Target, an ankyrin repeat domain-containing protein from Sphingobacterium: MALTLKIKKTETALEALRRSEIQQVKEYYRTINIDKTDRLNRTLLMNAIIYGELELAKWAIKHHANINHQDTTGLSALHVAVEKNEFDFVSLMLHSGVRVDLQDRFGNTALWRAMMDNVDINIINLLIQYHADPDLKNNYGISARDLLNEENHNWPILINIFNEKNPAYH

Starting binder, a 63-residue minibinder with three helices: MSEEKIEFLREFAEYYAGRQEKILISALDNIEKSSSDPEEKKEIREIKKFLKKFFREMRRLKK

Co-folded model of the target and the binder:
Amino acid sequence: MALTLKIKKTETALEALRRSEIQQVKEYYRTINIDKTDRLNRTLLMNAIIYGELELAKWAIKHHANINHQDTTGLSALHVAVEKNEFDFVSLMLHSGVRVDLQDRFGNTALWRAMMDNVDINIINLLIQYHADPDLKNNYGISARDLLNEENHNWPILINIFNEKNPAYH
Amino acid sequence: MSEEKIEFLREFAEYYAGRQEKILISALDNIEKSSSDPEEKKEIREIKKFLKKFFREMRRLKK
Repeated sequence: MALTLKIKKTETALEALRRSEIQQVKEYYRTINIDKTDRLNRTLLMNAIIYGELELAKWAIKHHANINHQDTTGLSALHVAVEKNEFDFVSLMLHSGVRVDLQDRFGNTALWRAMMDNVDINIINLLIQYHADPDLKNNYGISARDLLNEENHNWPILINIFNEKNPAYH
Repeated sequence: MSEEKIEFLREFAEYYAGRQEKILISALDNIEKSSSDPEEKKEIREIKKFLKKFFREMRRLKK
């Protein structure tokens, strides 16, 4: 069936990506829409981040990947980059103009997930520098700021990040 | 809460079970205490009650 063949080709490219066979992945995506999604509605850009392929992620962006695409669970490339706890991917997404406050299926932003997973403080700071809204509530009324508390070992730094305006870099 | 809302809340709880559960409960406690809206307080209490029960059950299932 034609649908089965299309699924097989996309899944074969995903298998090549898992093995870091980057040229094979690029060859496939040169023949189709750069934003063709897999079974989880994930783009090449998202999968490049998932499998730790920074240069492939840059290549996808250069070829006009939709940086704001969201998968079946509402995750964007920025959410995935934060979940990986990898500063370079987060920096790439933010410098590429991603919408910083995209919300997943639970209403969680990348900043919300960064606070919940206690990722690298430099990632949290970078998100705030790019105007992530710490007061945007998820579907259950909880904002990223609500996850801040005195028992967090990073409390002194986090409180400064969340309360400091940042006018020097307008 | 509607059955659809309960299903999504269960998925949320499943995703965060065994992760910083205390932070979620503490955040809900603080929101409840600071709210001046009775309907918001009621909703937060329902969510908190659900999460506490769910996290307790998940701990019983782990050995």

The target site combines aromatic and nonpolar residues (F106, W112, M116, Y140, I142, L147) with charged ones (R105, R113, K137, D146). Below, residues numbered above 63 are the target's, and all others are the binder's. Every structure and binding outcome here is computed, and none is measured.

## Variant 1: Y15E

Y15, in helix 1, rests on F106 and hydrogen-bonds to R113. With Y15E, the complex is predicted to be more stable, so this becomes the current lead. Glutamate keeps the F106 contact, which suggests the bulky ring is unnecessary.

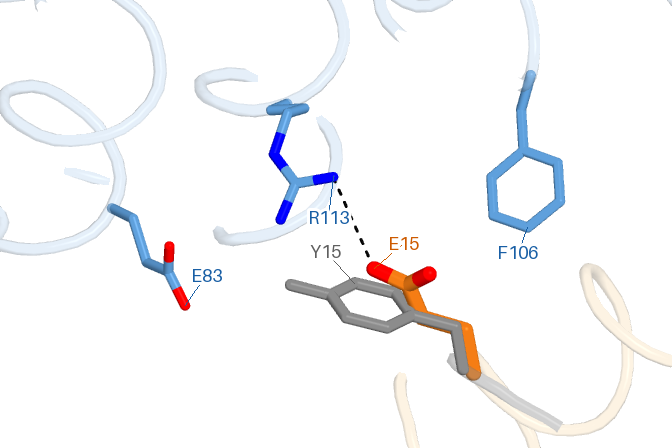
Y15E near target E83, F106 and R113, with the old side chain gray, the new one orange and target residues blue. Throughout, dashed lines are the polar contacts of just the one model drawn; the text counts only contacts that most of the models share.

## Variant 2: F12I

F12, in helix 1, nestles among F106, W112 and Y140. Under F12I, predicted binding is far worse. No reliable pose emerges, perhaps because isoleucine cannot replace a flat ring among three aromatic partners.

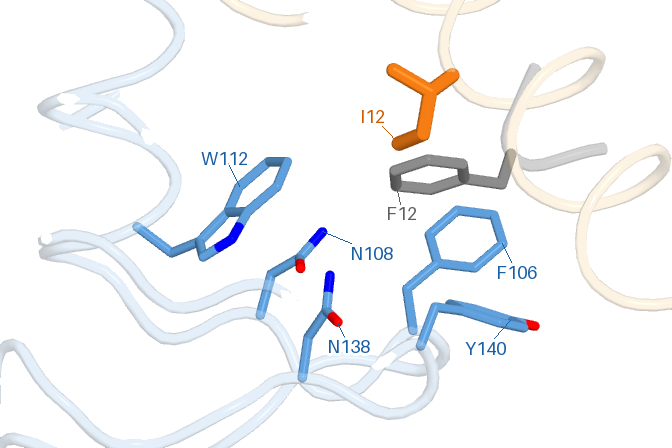
F12I with target F106, W112 and Y140.

## Variant 3: R19I

R19, in the loop after helix 1, only grazes M116 and D117. Against the current lead, R19I loses heavily on predicted affinity, and its placement is uncertain. Such faint contacts don't explain the loss, though the loop may need a flexible, polar residue.

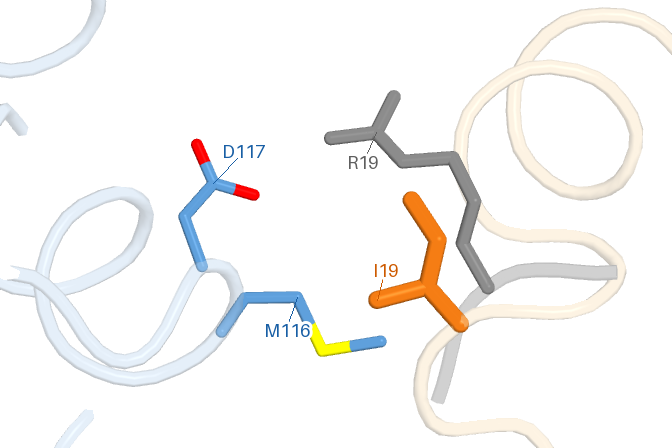
R19I with target M116 and D117.

## Variant 4: A27I

A27, in helix 2, sits against D146. The A27I variant is expected to bind far less tightly than the current lead. It finds no convincing pose, possibly because a branched side chain won't fit where a methyl group did.

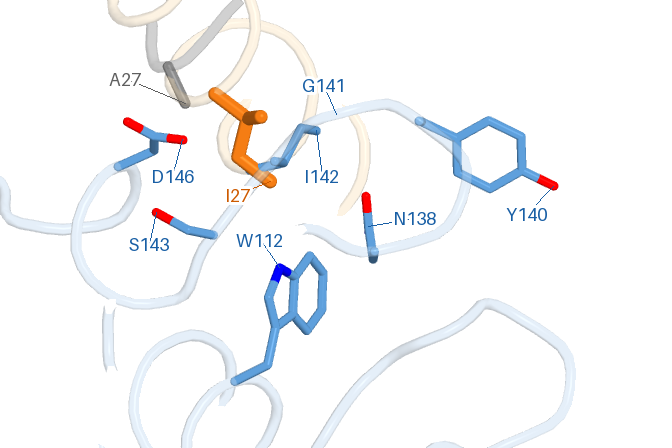
A27I laid onto the earlier design's pose, near target W112, I142 and D146.

## Variant 5: F12M/Y16F/Q20G

F12 touches the three target aromatics, Y16 lies on W112 and M116, and loop residue Q20 also meets M116. The change hurts modelled binding badly and leaves the pose unresolved. Losing the ring, the hydroxyl or the glutamine side chain could each contribute.

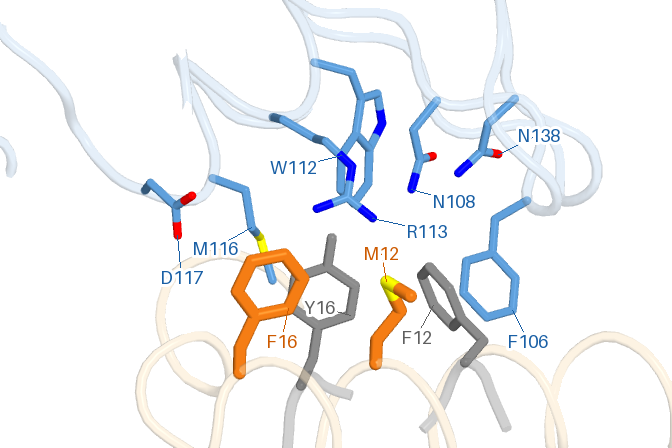
F12M and Y16F with target F106, N108, W112 and M116.

## Variant 6: E40Q

E40, in helix 3, forms a salt bridge with K137. Consider E40Q, which tends to leave predicted binding alone and is not kept. The neutral amide only brushes K137, so the bridge probably adds little, as is common when water competes for both charges.

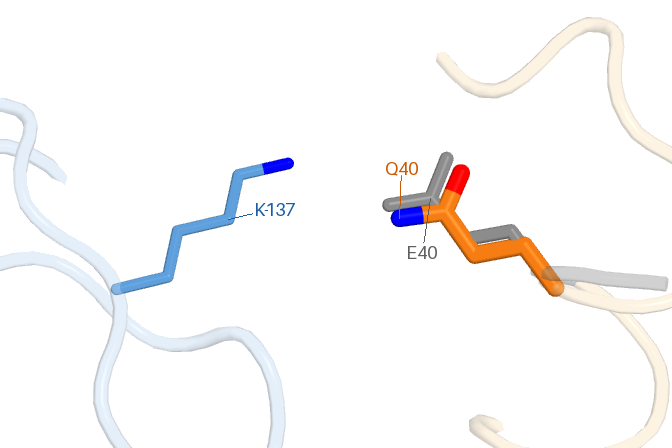
E40Q with target K137.

## Variant 7: K22E/I31L/M58L

I31, in helix 2, leans on I142 and D146, while K22 and M58 make no lasting target contact. With these mutations, the complex is predicted to be far less stable. There is no dependable pose, so altered packing at 31 cannot be separated from effects on the binder's charge or fold.

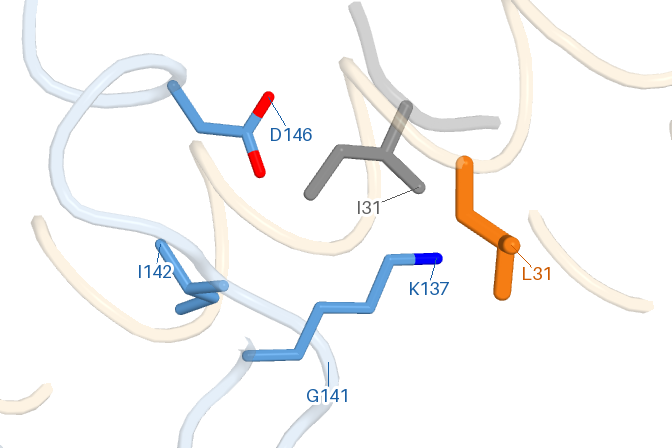
I31L laid onto the earlier design's pose, near target K137, I142 and D146.

## Variant 8: F12L/Q20S/M58K

F12 occupies the aromatic cluster, Q20 touches M116, and M58 has no regular target partner. Under F12L/Q20S/M58K, computed binding is far worse. L12 keeps F106 and Y140 but misses W112, and I23 loses contact with N149. S20 still meets M116 and hydrogen-bonds to its backbone. Poorer aromatic packing is a plausible cause, though no mutation is isolated.

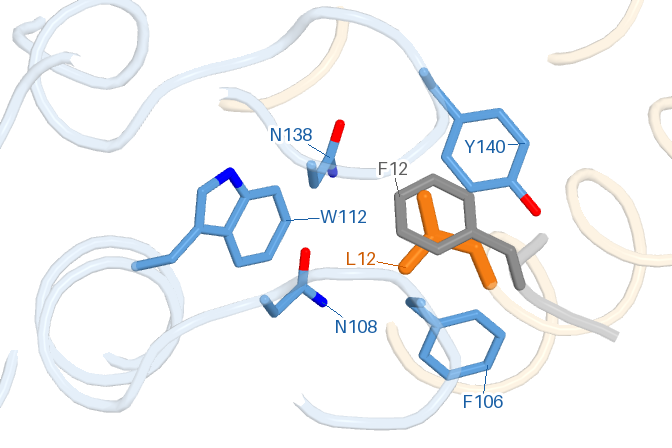
F12L with target F106, W112 and Y140.

## Variant 9: L24V

L24, in helix 2, presses against W112 and M116. Against the current lead, L24V loses by a wide margin on predicted affinity. No clear pose results; valine is probably too short to reach this hydrophobic patch, and it also favors helices less.

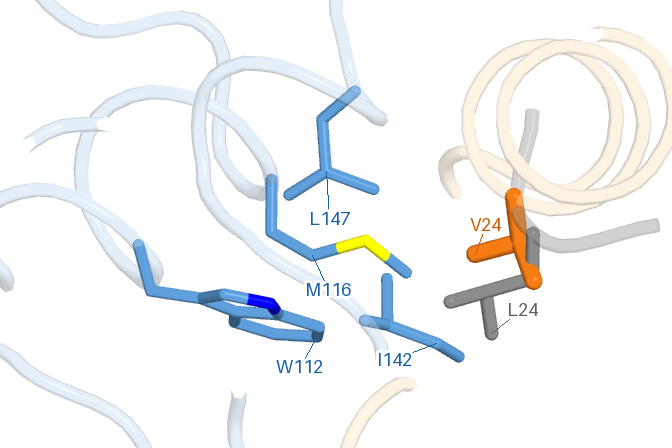
L24V with target W112, M116, I142 and L147.

## Variant 10: R19K

R19 skims M116 and D117 from the loop. The R19K variant is expected to bind more tightly, and it becomes the current lead. K19 barely reaches M116, so contacts don't explain the gain. Alongside R19I, this suggests that a flexible, positive side chain suits the loop.

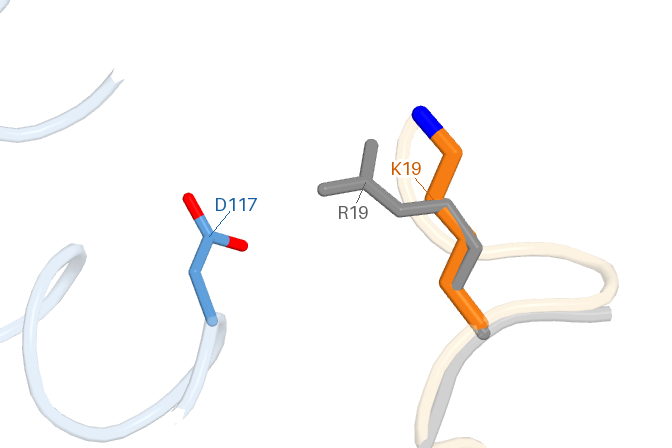
R19K with target D117.

## Variant 11: F8M/E15Q/I23L

F8, in helix 1, makes a backbone hydrogen bond to Y140. In the current lead, E15 touches F106 and forms a salt bridge with R113, while I23, in helix 2, meets L147 and N149. The change helps predicted binding, and all three mutations carry forward.

M8 keeps the backbone bond and adds packing against R105 and F106. Q15 keeps F106 without the salt bridge, L23 retains both partners, and Y16 loses a hydrogen bond to N108. The flexible methionine's extra packing may outweigh the polar losses, but credit belongs to the set.

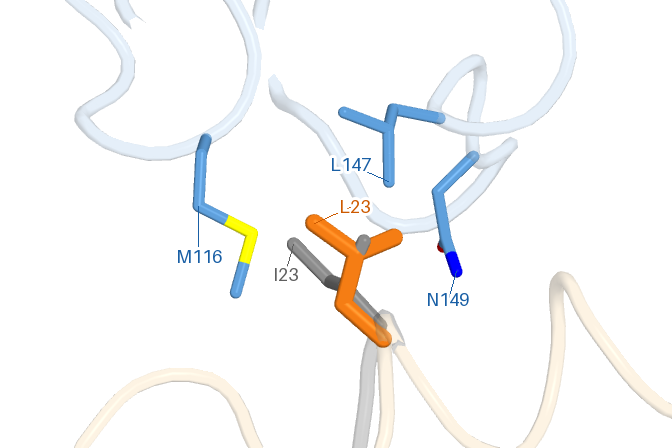
I23L with target M116, L147 and N149.

## Variant 12: A27L

A27 offers D146 just a methyl group. Consider A27L, which worsens predicted binding sharply. The binder again has no settled placement. Leucine is comfortable in helices, so bulk looks like the problem it shares with isoleucine.

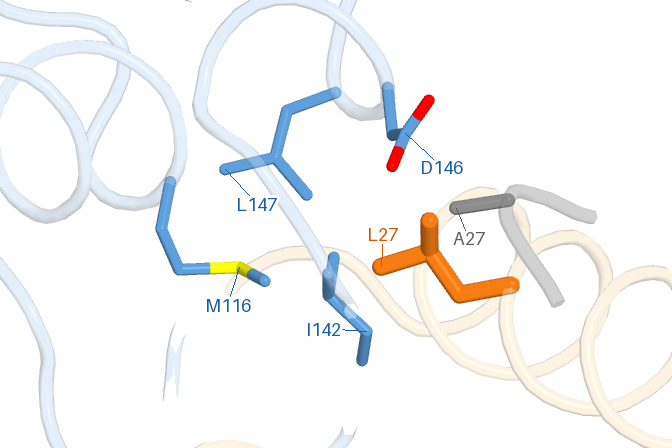
A27L with target I142, D146 and L147.

## Variant 13: L23F/L28V/E40P

L23 contacts L147 and N149, L28 in helix 2 rests on I142, and E40 pairs with K137. With these mutations, the complex is predicted to be less stable.

F23 keeps only N149, V28 still touches I142, and P40 loses K137. L24 also slips off W112, while K22 gains a salt bridge to E151. Since E40Q was neutral, lost hydrophobic packing or a proline disturbing helix 3 seems a likelier cause than the missing K137 bridge.

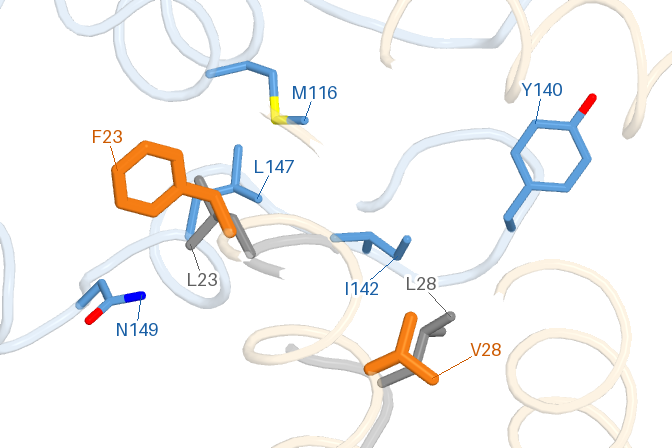
L23F and L28V with target I142, L147 and N149.

## Variant 14: F12I/Q15I/I31R

F12 spans the aromatic cluster, Q15 touches F106, and I31 lies against I142 and D146. Under F12I/Q15I/I31R, modelled binding is far worse.

I12 misses W112, while I15 keeps F106. R31 leaves I142 and hydrogen-bonds to the G141 backbone, but brings its positive charge close to K137, whose bridge to E40 disappears. F12I was very damaging alone and may suffice here, with repulsion possibly adding to it.

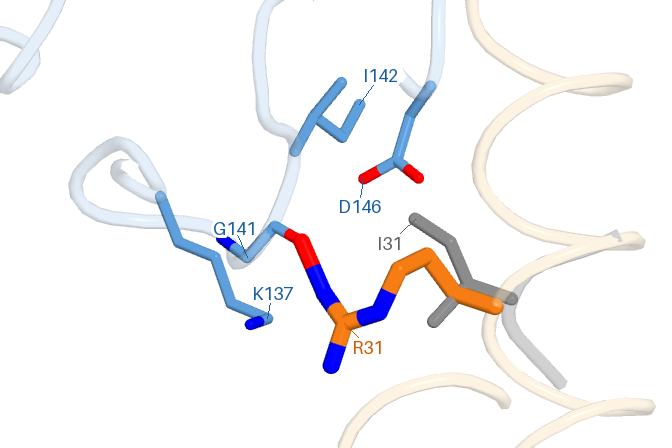
I31R with target K137, G141, I142 and D146.

## Variant 15: I47F

I47 reaches Y140 from helix 3. Against the current lead, I47F loses heavily on computed affinity. F47 still meets Y140, but Q20 loses its hydrogen bond to the M116 backbone and E40 its salt bridge. L23 gains contact with M116, and S26 a hydrogen bond to N149. These scattered shifts suggest the larger ring nudges the whole binder.

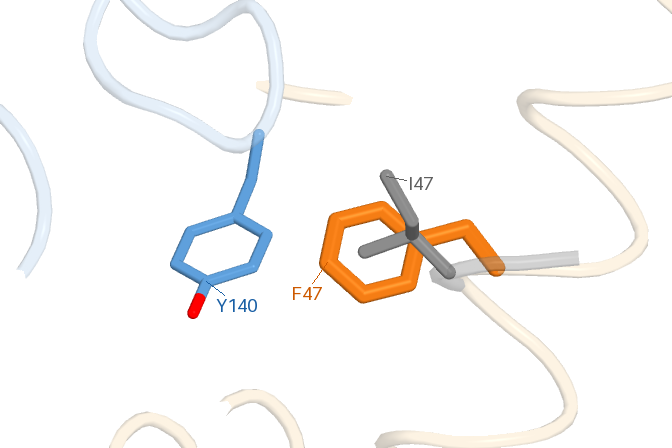
I47F with target Y140.

## Variant 16: A27R

A27 lies against the negatively charged D146. The A27R variant is expected to bind far less tightly than the current lead. Although arginine could pair with aspartate, no credible pose appears. All three larger replacements fare badly, which points to lack of room.

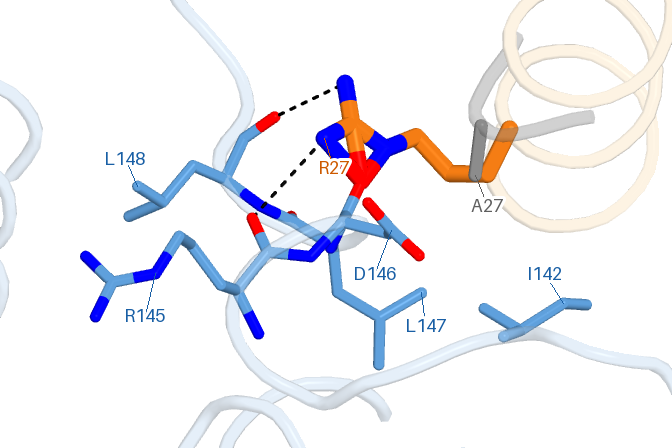
A27R with target I142, R145 and D146.

## Variant 17: E11I/Q15V/I44V

E11, in helix 1, forms a salt bridge with R105 and, like Q15, touches F106. I44, in helix 3, just brushes Y140. The change is roughly neutral for predicted binding and is not kept. I11 and V15 both retain F106, while the bridge and the faint Y140 contact vanish. Covering F106 may matter more than charge here, although opposing effects could cancel.

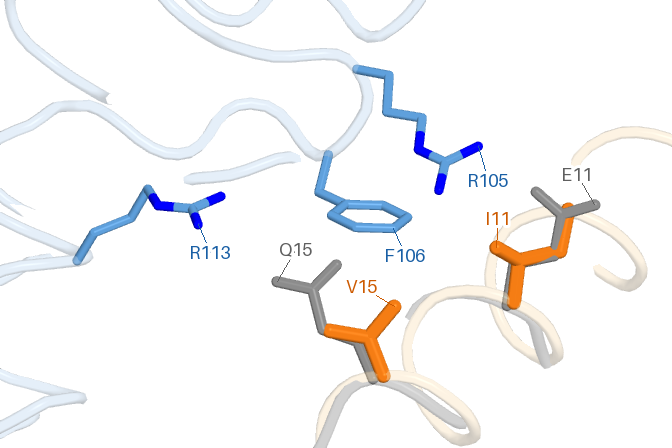
E11I and Q15V with target R105, F106 and R113.

## What this target wants

The best design is variant 11, which carries F8M/Y15Q/R19K/I23L relative to the start. It is predicted to bind far better than the starting binder, with a confidently modelled interface.

Final sequence: MSEEKIEMLREFAEQYAGKQEKLLISALDNIEKSSSDPEEKKEIREIKKFLKKFFREMRRLKK

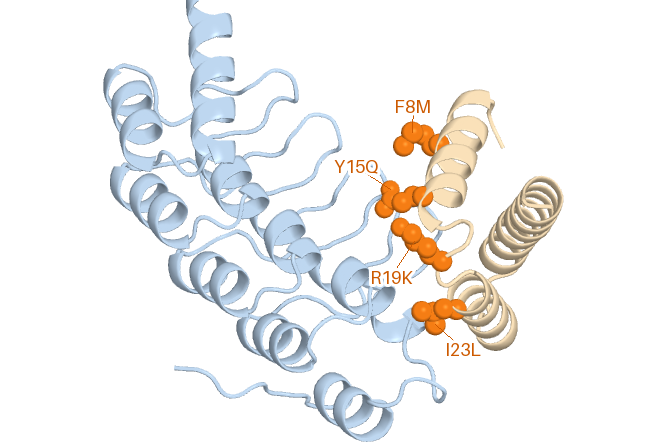
The final complex, with the target pale blue, the binder pale orange and side chains that differ from the start as orange spheres.

The predictions favor a closely fitted hydrophobic center: phenylalanine at binder position 12 among target F106, W112 and Y140, leucine at 24 against W112 and M116, and a small alanine at 27 beside D146. At 47, isoleucine suits Y140 better than phenylalanine does. L9, Y16, Q20, L28 and I31 complete the packing, though none is tested alone.

Around that center, they favor lysine at 19 and the combination of M8, Q15 and L23. The salt bridge from E40 looks dispensable, as, less certainly, do those from 11 and 15. They disfavor removing the ring at 12, shortening 24, enlarging 27 or 47, and putting isoleucine in the loop at 19.